# An antibody Fv against a Gimesia TRASH domain-containing protein

## The starting design and its footprint

The starting design was an antibody Fv set across a helix and neighbouring loops of a TRASH domain-containing protein from Gimesia. All structures here were computed, and every verdict on binding came from a prediction of the interface, with nothing measured.

Target sequence: MPNAVQAPSIPAGMEGIAQLSATDQVAALRQRTCPVTQEPLGSMGKPIRVTVGGQSIFVCCEGCVAAVKRNPDKYLRGASTRQHSIIR

Starting design: VH: EVQLVQSGAEVKKPGESLKISCQAFGYEFEENSIEWIRQMPGQGLEWIGLIWPYSSKTNYNENFKGQATLSADKSSSTAYLQWSSLKASDTAMYFCARNLLALPNALNPHYWGQGTMVTVSS VL: DVVMTQTPLSLPVTPGEPASISCTSGQSLLLSNGNNRLHWYLQKPGQSPKLLIYKASNRASGVPDRFSGSGSGTDFTLKISRVEAEDVGVYFCSQSLQETTTFGQGTKLEIK

The predicted pose of the binder on its target:
């Protein structure tokens, strides 16, 4: 049965994703990469959720949190292009 | 233009403590980690640990936990390595480096400071 | 802890001849994006280490094209197509998985 999988398989090199909740593991694997570094999520420890203005993304490292907070429009624009006009 | 400038050489006696500095120039200090590496005379490179200046999050080599303490001062863009209760075997060149993992788009080289020679002798 | 093993540890070379250094890791360094978290450094006498190759095969800025890196997973090679006198020093490989760094033992390249 296709919906019997409770927790996703974590690819090699993304092991930090296993430290997230089951829901967040699914979201991080769907996103796959950090928008700041283009590195795989979970390759630098537990991915970090960054929320700005009601929009969330995962980043791979502490420096990426700093980068997103310094320039949120640069890093959140691609993830929210269609939805941002509704979620104001 | 990226540059890491370390504090000068030190001569210490066994049992004394150490605090050396690494001042960063030419990049966003809070967007990158700083790692510390030492090299005993004629030997290879030993990773001590890293720090993220943004949050002061650290990760240490297990062999140096309890001896090494990393810190950072965001206002001066300076990272510090502290070492408690030095032994003669801690005689080494100590380097700071901007961690390659932290570089957005990974095209910029991993930059090392010039090194700080620490000599521990009685 | 990812163990990094270099061979040889000492490498005497005649100028103009090729040189090759092997680095083996205790676990795969290959990530899901196809990149390997394996890097090469050169420490010239009296200097800090400098990056030569990052992510297995990418030359750092200013590094001559006689340097090349290859390999994937656990086995990696640094090659110098024609050794020059300025290439003398100690070569280190390193891994950069999960916010840690481990170095190989180093390979001392000397002109014989």
């Amino acid at each position: 049965m296709p919906n019997a999988v409770q927790a996703p398989s974590i690819p090699a090199g993304m092991e930090g994703i296993a430290q997230l909740s089951a829901t967040d593991q699914v979201a991080a694997l769907r996103q796959r990469t950090c928008p700041v570094t283009q590195e795989p999520l979970g390759s630098m420890g537990k991915p970090i959720r960054v929320t700005v203005g009601g929009q969330s993304i995962f980043v791979c490292c502490e420096g990426c949190v700093a980068a997103v907070k310094r320039n949120p429009d640069k890093y959140l624009r691609g993830a929210s292009t269609r939805q941002h006009s509704i979620i104001r | 233009e990226v540059q890491l400038v370390q504090s000068g050489a030190e001569v210490k006696k066994p049992g004394e403590s150490l605090k050396i500095s690494c001042q960063a120039f030419g990049y966003e200090f809070e967007e990158n980690s700083i790692e510390w590496i030492r090299q005993m005379p004629g030997q290879g490179l030993e990773w001590i640990g890293l720090i993220w200046p943004y949050s002061s999050k650290t990760n240490y080599n297990e062999n140096f936990k309890g001896q090494a303490t990393l810190s950072a001062d965001k206002s001066s863009s300076t990272a510090y390595l502290q070492w408690s209760s030095l032994k003669a075997s801690d005689t080494a060149m100590y380097f700071c480096a901007r961690n390659l993992l932290a570089l957005p788009n990974a095209l910029n080289p991993h930059y090392w400071g010039q090194g700080t020679m620490v000599t521990v002798s009685s | 802890d990812v163990v990094m093993t270099q061979t040889p540890l000492s490498l005497p070379v005649t100028p103009g001849e090729p040189a090759s250094i092997s680095c083996t890791s205790g676990q795969s360094l290959l990530l899901s994006n196809g990149n390997n978290r394996l890097h090469w450094y050169l420490q010239k006498p009296g200097q800090s280490p400098k990056l030569l190759i990052y992510k297995a095969s990418n030359r750092a800025s200013g590094v001559p094209d006689r340097f090349s890196g290859s390999g994937s997973g656990t086995d990696f090679t640094l090659k110098i197509s024609r050794v020059e006198a300025e290439d003398v020093g100690v070569y280190f490989c390193s891994q950069s998985l999960q916010e840690t760094t481990t170095f190989g033992q180093g390979t001392k390249l000397e002109i014989k």

Numbering runs sequentially along each chain and follows no antibody scheme. Binder residues are marked HC (heavy chain) or LC (light chain), and unmarked residues are the target's.

CDR-H1 and CDR-H2 lay along the target helix that runs from E62 to R70. The light chain covered the loop from E39 to G45 and reached the stretch around G13 and M14. Both CDR-H3 and CDR-L3 touched M44. Each round made substitutions in the current lead, the best design up to that point, and was compared with it.

## Around the helix and loops

Round 1 combined HC E30I + HC L101N + LC L97I. HC E30 had grazed G63 and A66, HC L101 had rested on M44, and LC L97 had brushed S43. The variant came out behind in the prediction and was dropped. HC I30 leaned on A66, HC N101 still met M44, and LC I97 stayed marginal. A polar amide may be a poorer partner than leucine for methionine, but no substitution was tested separately.

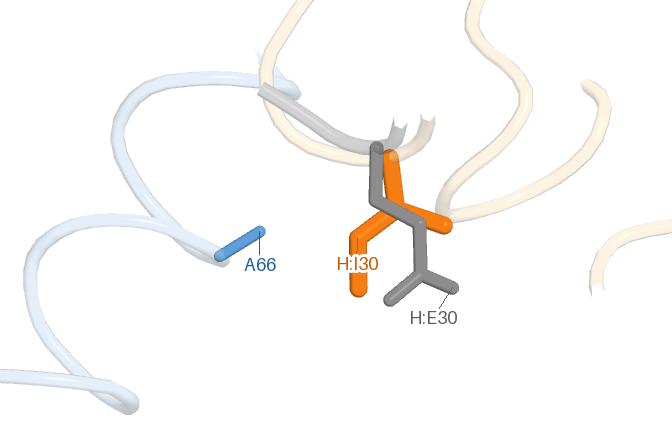
HC E30I beside A66, with the old side chain in gray, the new one in orange and target residues in blue. Dashes in these pictures mark polar contacts in a single prediction; the discussion ignores those that don't recur across predictions.

In round 2, LC S32K + LC K55F replaced a serine lying against M14 and a lysine salt-bridged to E39. The design was predicted to bind far worse. It could not be placed reliably on the target, so its contacts were unknown. Phenylalanine cannot pair with the charge of E39, and a long lysine at LC 32 may have fitted poorly.

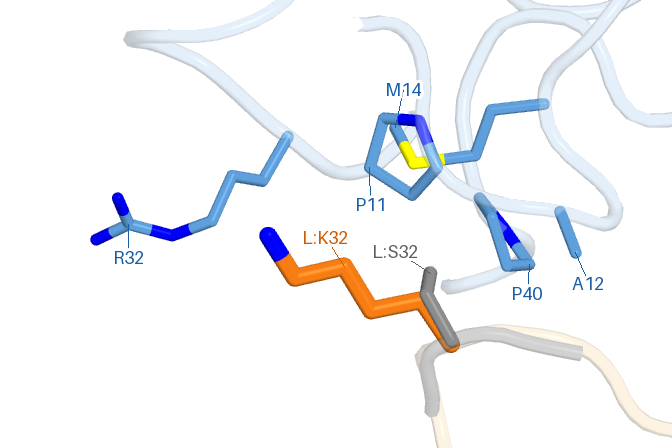
LC S32K laid onto the earlier pose, near P11, A12, M14, R32 and P40.

Round 3 tested HC E30D alone, shortening the glutamate that skimmed G63 and A66. The substitution was predicted to be neutral and was not kept. HC D30 formed a salt bridge with R70, and HC E31 settled closer against that arginine. R70 already had acidic partners in HC E28 and HC E31, so another may have added little.

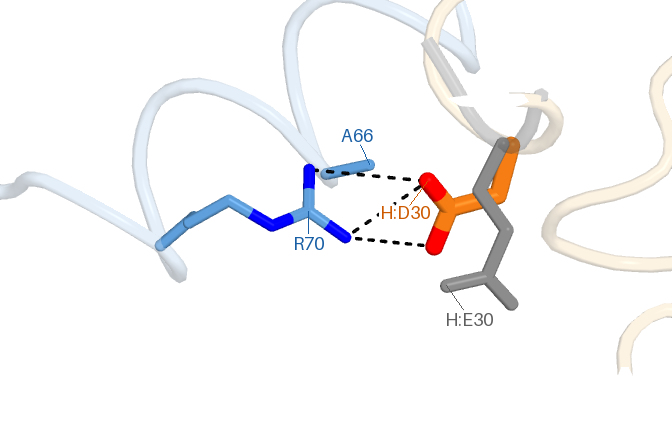
HC E30D with A66 and R70.

Round 4 paired HC W52F + LC Q98K. The tryptophan had covered C61, E62 and G63. The glutamine had hydrogen-bonded to E15 and the backbone of G42 and G45, and lay against S43 with a backbone-to-backbone bond. The predicted effect was strongly negative. HC F52 retained C61 and E62, while LC K98 kept only a faint touch on S43. New links from HC E30 to R70 and LC S32 to A12 did not compensate. Loss of the glutamine's network was the likelier cause, since lysine cannot both donate and accept hydrogen bonds as an amide does.

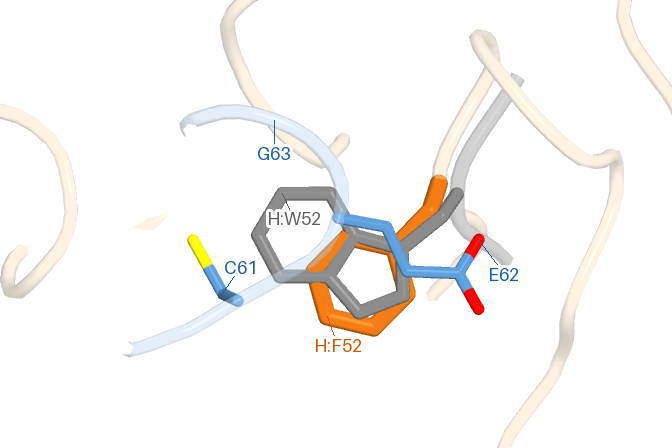
HC W52F with C61, E62 and G63.

HC Y54F + HC S55A + LC S32N followed in round 5. HC Y54 had sat on V65 and A66, HC S55 had hydrogen-bonded to E62, and LC S32 had touched M14. This set came out far behind in the prediction, with no dependable binding pose. Both heavy-chain substitutions removed a hydroxyl, and the one bonded to E62 may have mattered, though the asparagine could also have contributed.

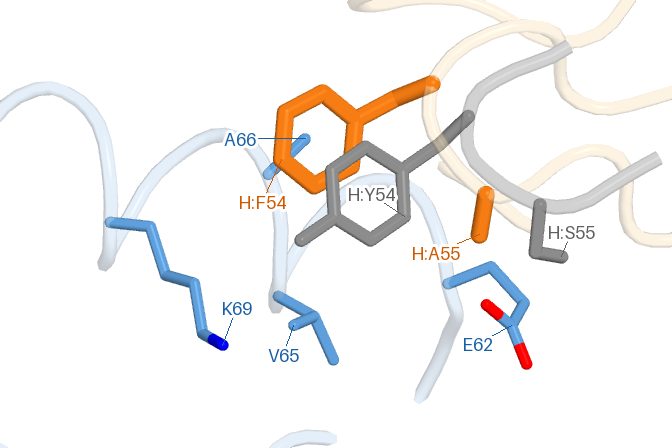
HC Y54F and HC S55A laid onto the earlier pose, beside E62, V65, A66 and K69.

Round 6 brought in HC N32F + LC S32L + LC R37K. HC N32 had lightly touched G63, and LC S32 had met M14. LC R37 had formed a salt bridge with E39 and hydrogen bonds to the side chain and backbone of S43. The combination was predicted to be very harmful, and its position on the target was uncertain. Lysine keeps the charge but lacks arginine's fan of hydrogen-bond donors, and the two bulkier residues may have crowded the interface.

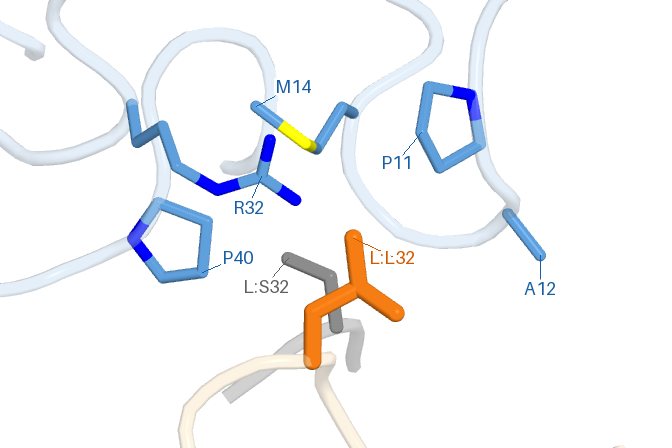
LC S32L near P11, A12, M14, R32 and P40.

Round 7 made the conservative substitutions HC E31D + LC L31I + LC E99D. HC E31 had lain over A66 and A67 while pairing with R70, LC L31 had contacted G13 and P40, and LC E99 had rested on M44. Together they were predicted to be strongly deleterious. LC I31 held the same partners, and LC S32 gained a backbone bond to A12. HC D31 kept the salt bridge but lost the alanines, and LC D99 only grazed M44 and G45. The shorter acids probably lacked the reach to pack, and the starting design remained the current lead.

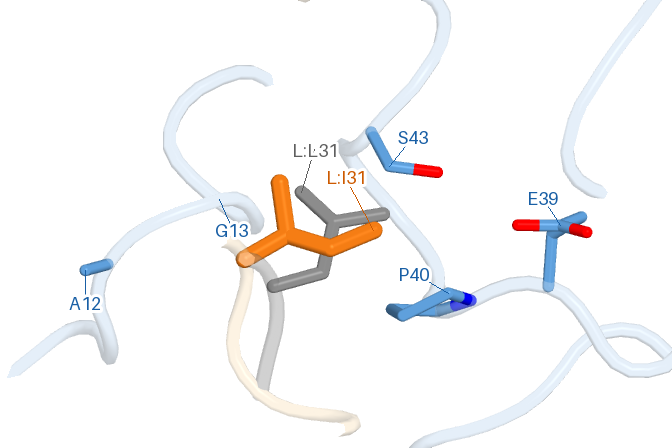
LC L31I with A12, G13, E39, P40 and S43.

## CDR-H1 and CDR-H2 along the helix

Round 8 tried HC E28Y + HC E30D. HC E28 had lain against R70 and formed a salt bridge with it, while HC E30 had only skimmed G63 and A66. The pair came out ahead in the prediction and became the current lead. HC Y28 rested on R70, and HC D30 took up a salt bridge to it while contacting A66. HC E31 also leaned on R70, HC Y54 hydrogen-bonded to K69, and LC S32 made a backbone bond to A12. Since HC E30D alone had been neutral, the tyrosine appeared to make the difference, perhaps by offering arginine an aromatic face while the aspartate supplied the charge.

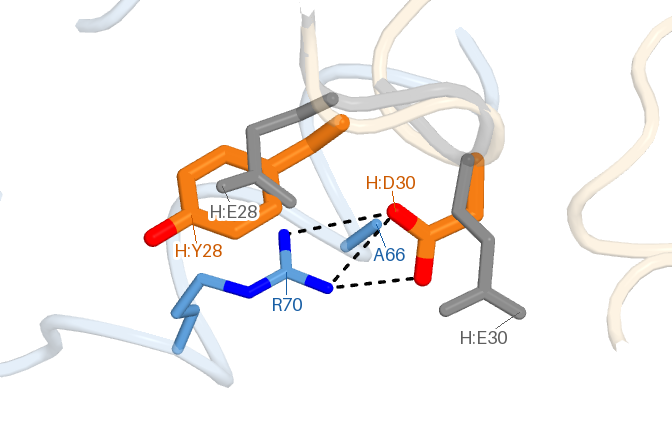
HC E30D and HC E28Y with A66 and R70.

In round 9, HC Y28D exchanged the ring lying on R70 for a short acid. The result was predicted to bind worse and was set aside. HC D28 bridged to R70, but HC D30 lost both R70 and A66, and HC Y54 lost K69. The acids seemed to compete for one arginine, whereas the ring had complemented its neighbours.

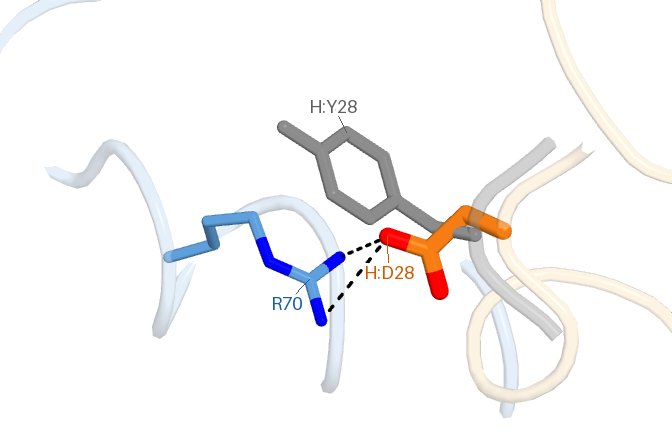
HC Y28D beside R70.

Round 10 applied HC W52F by itself, at a tryptophan that by then touched M44, C61, E62 and G63. It was predicted to be beneficial and was carried forward. HC F52 gave up M44 but held the other residues. HC N32 gained a backbone-to-backbone hydrogen bond with G63, while HC E31 packed less against R70. The smaller ring may have let the helix sit closer. This also pointed to LC Q98K as the problem in round 4, although the background had since changed.

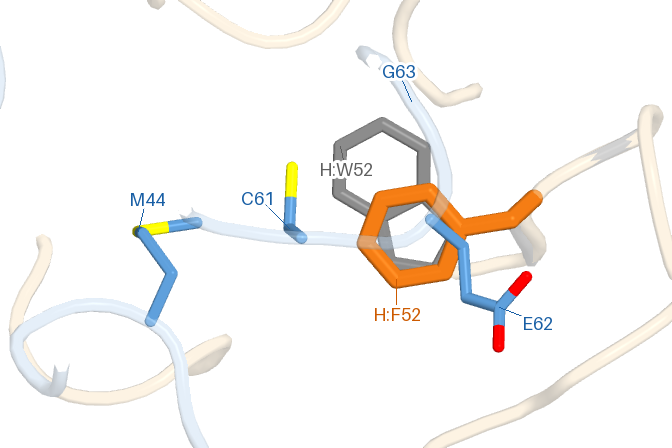
HC W52F with M44, C61, E62 and G63.

Round 11 was HC S55D, at the serine hydrogen-bonded to E62. The predicted effect was sharply negative, and no trustworthy pose emerged. Aspartate would remove a hydrogen-bond donor and put a negative charge beside the target's glutamate, a plausible reason for the loss.

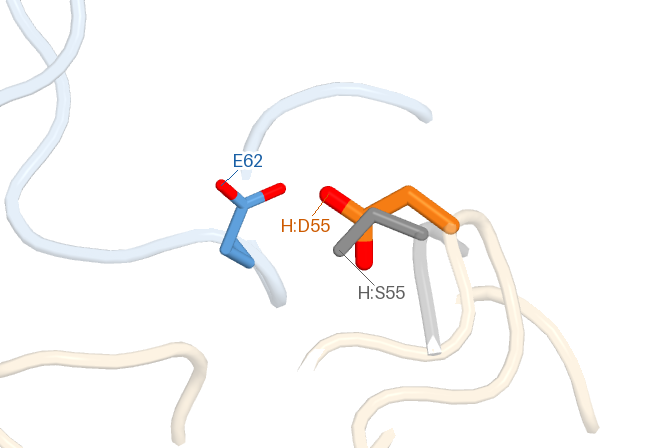
HC S55D laid onto the earlier pose, next to E62.

## The M44 loop and the flanking contacts

Round 12 introduced HC L103F + HC L107K + LC E99Q. Neither leucine had touched the target consistently, and LC E99 had rested on M44. This variant was predicted to bind better and took over as the current lead. LC Q99 kept the M44 contact and added a hydrogen bond to its backbone. HC F103 just reached T37, and HC K107 made no lasting contact. The amide, which can donate a hydrogen bond where glutamate cannot, was the most visible explanation, but its share was not isolated.

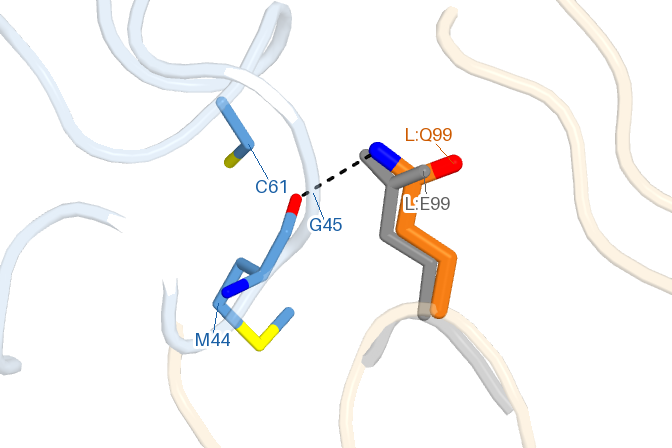
LC E99Q with M44, G45 and C61.

HC D30V + HC N99F + LC R37N made up round 13. HC D30 had engaged A66 and R70, HC N99 had brushed M44, and LC R37 had held E39 and S43. The set was predicted to be deleterious and was discarded. HC V30 kept only A66, HC F99 found no steady partner, and LC N37 merely grazed M44. LC L97 and LC Q98 gained contacts with S43, but HC N32 and HC F52 lost G63, and HC Y54 lost K69. Removing salt bridges on both sides of the site probably outweighed the gains.

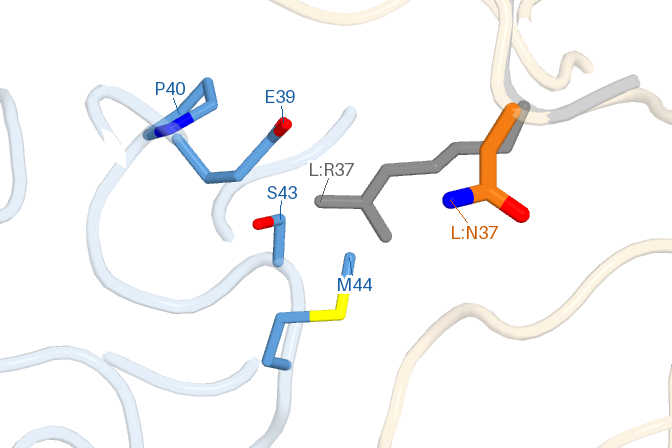
LC R37N with E39, P40, S43 and M44.

Round 14 tested HC E31G, removing a side chain that lay on A67 and paired with R70. It came out far behind in the prediction. HC G31 made only glancing contact with G63 and A66. HC Y28 picked up A66, but HC D30 lost A66 and R70, and HC N32 lost its bond to G63. The glutamate apparently helped hold CDR-H1 against the helix, and glycine's flexibility may have added to the damage.

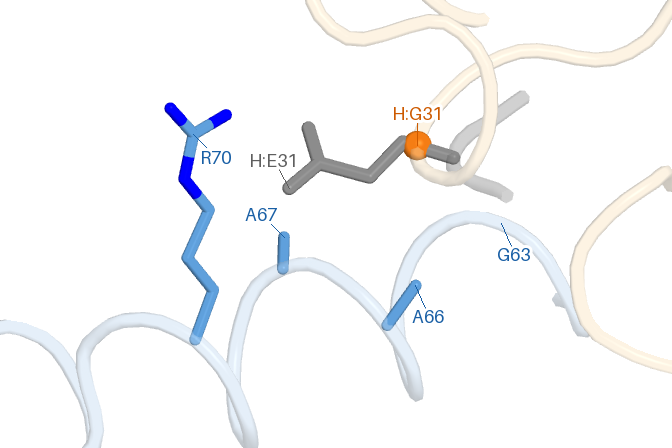
HC E31G with G63, A66, A67 and R70.

Round 15 joined HC D30E + LC Q99G. The aspartate had contacted A66 and R70, and the glutamine had lain against M44 and bonded to its backbone. The two were predicted to be harmful. HC E30 only skimmed G63 and A66, and LC G99 only brushed S43 and M44. HC N32 and HC F52 again lost G63, and HC Y54 lost K69. Each substitution removed a polar contact, so either could have been responsible.

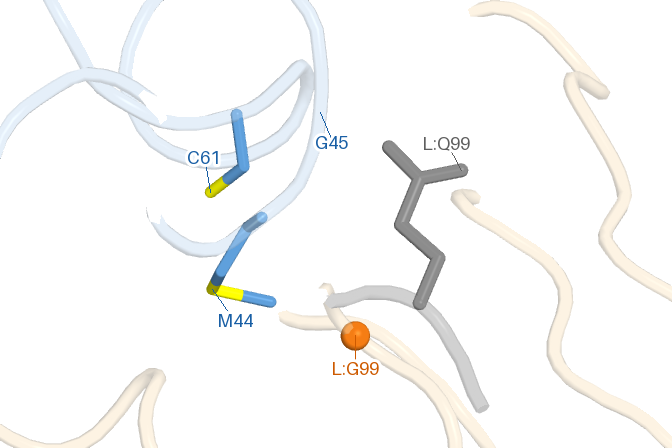
LC Q99G with M44, G45 and C61.

In round 16, HC L101I altered the branching of a leucine that sat against E39 and M44. It was predicted to be harmless but no improvement, so the leucine stayed. HC I101 kept both partners and added T37. The position seemed to accept either aliphatic shape.

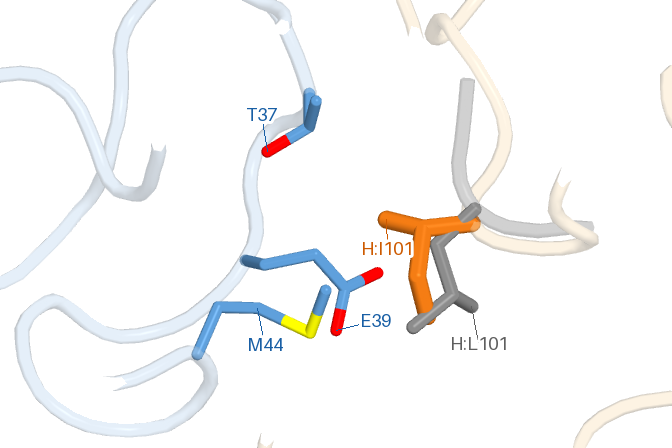
HC L101I with T37, E39 and M44.

Round 17 combined HC F52L + LC S32D. The phenylalanine had covered C61, E62 and G63, and the serine had made a backbone bond to A12. The variant was predicted to bind much worse. HC L52 reached only E62, and HC N32 lost G63. LC D32 traded A12 for contact with M14 and a salt bridge to the target's R32, while HC E31 and LC Q98 added contacts with R70 and S43. Leucine may have been too small to replace the ring, though the aspartate could not be cleared.

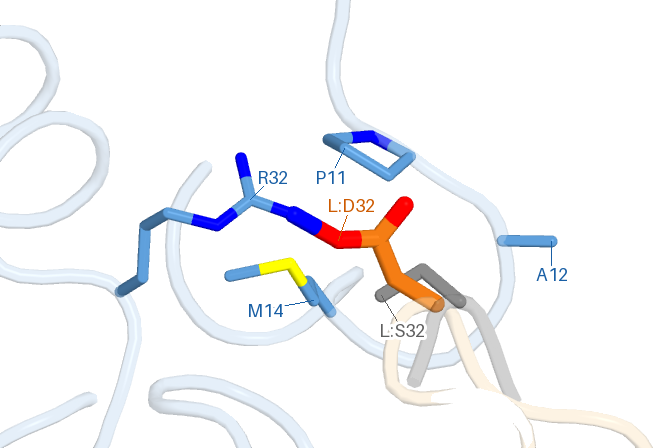
LC S32D with P11, A12, M14 and R32.

Round 18 tried HC L101Y + LC L31P. HC L101 had touched E39 and M44, and LC L31 had lain on G13 and P40. The predicted effect was heavily negative. HC Y101 contacted only T37, and LC P31 kept just a trace of G13. LC R37 lost its hydrogen bonds to S43, and HC N32 lost G63. The tyrosine may have been too bulky, or the proline may have reshaped CDR-L1.

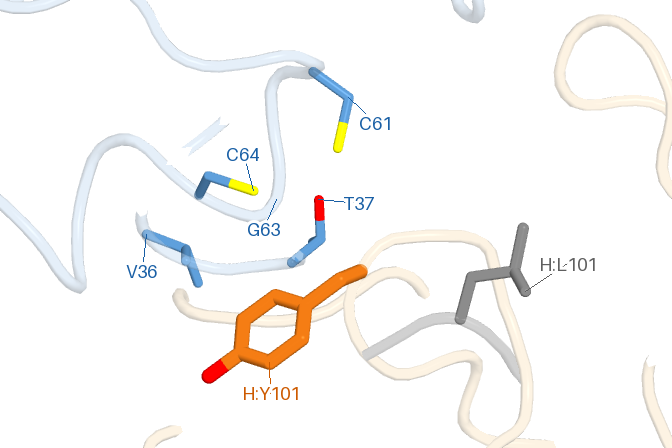
HC L101Y with the old binder laid onto the new pose, near V36, T37, C61, G63 and C64.

## The whole interface

The best design was the lead from round 12, carrying HC E28Y + HC E30D + HC W52F + HC L103F + HC L107K + LC E99Q. It was predicted to bind far better than the start, and its interface was modelled with confidence.

Final design: VH: EVQLVQSGAEVKKPGESLKISCQAFGYYFDENSIEWIRQMPGQGLEWIGLIFPYSSKTNYNENFKGQATLSADKSSSTAYLQWSSLKASDTAMYFCARNLLAFPNAKNPHYWGQGTMVTVSS VL: DVVMTQTPLSLPVTPGEPASISCTSGQSLLLSNGNNRLHWYLQKPGQSPKLLIYKASNRASGVPDRFSGSGSGTDFTLKISRVEAEDVGVYFCSQSLQQTTTFGQGTKLEIK

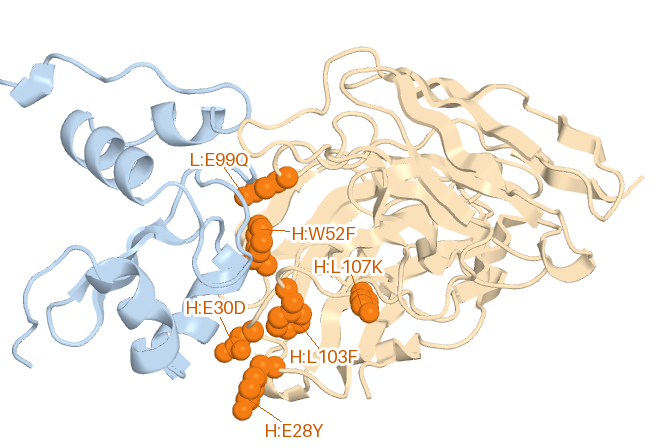
The final complex, with the target in pale blue, the binder in pale orange and side chains that differ from the start as orange spheres.

## What the target wants from a binder

On the helix, the predictions favored surrounding R70 with an aromatic ring at HC 28, a short acid at HC 30 and a full-length glutamate at HC 31. Over C61 to G63 they preferred phenylalanine at HC 52 to tryptophan, while leucine appeared only in a losing pair. The favored designs kept HC Y54 by V65, A66 and K69, and a small hydrogen-bond donor at HC 55 facing E62.

On the loop, the favored designs met E39 with LC R37 and LC K55, and bonded to the backbone from G42 to G45 through glutamines at LC 98 and LC 99. They placed leucine or isoleucine at HC 101 against M44 and kept LC L31 on G13 and P40. Most of this evidence came from combined substitutions, so it is less certain for any one position.

The clearest things to avoid were an acid at HC 55, glycine at HC 31 and an aspartate in place of the ring at HC 28. Every variant that replaced LC S32 also fell far behind in the prediction, though always alongside other changes. An added salt bridge was not enough on its own, and the predictions favored designs that preserved close packing and hydrogen bonds to the target's backbone.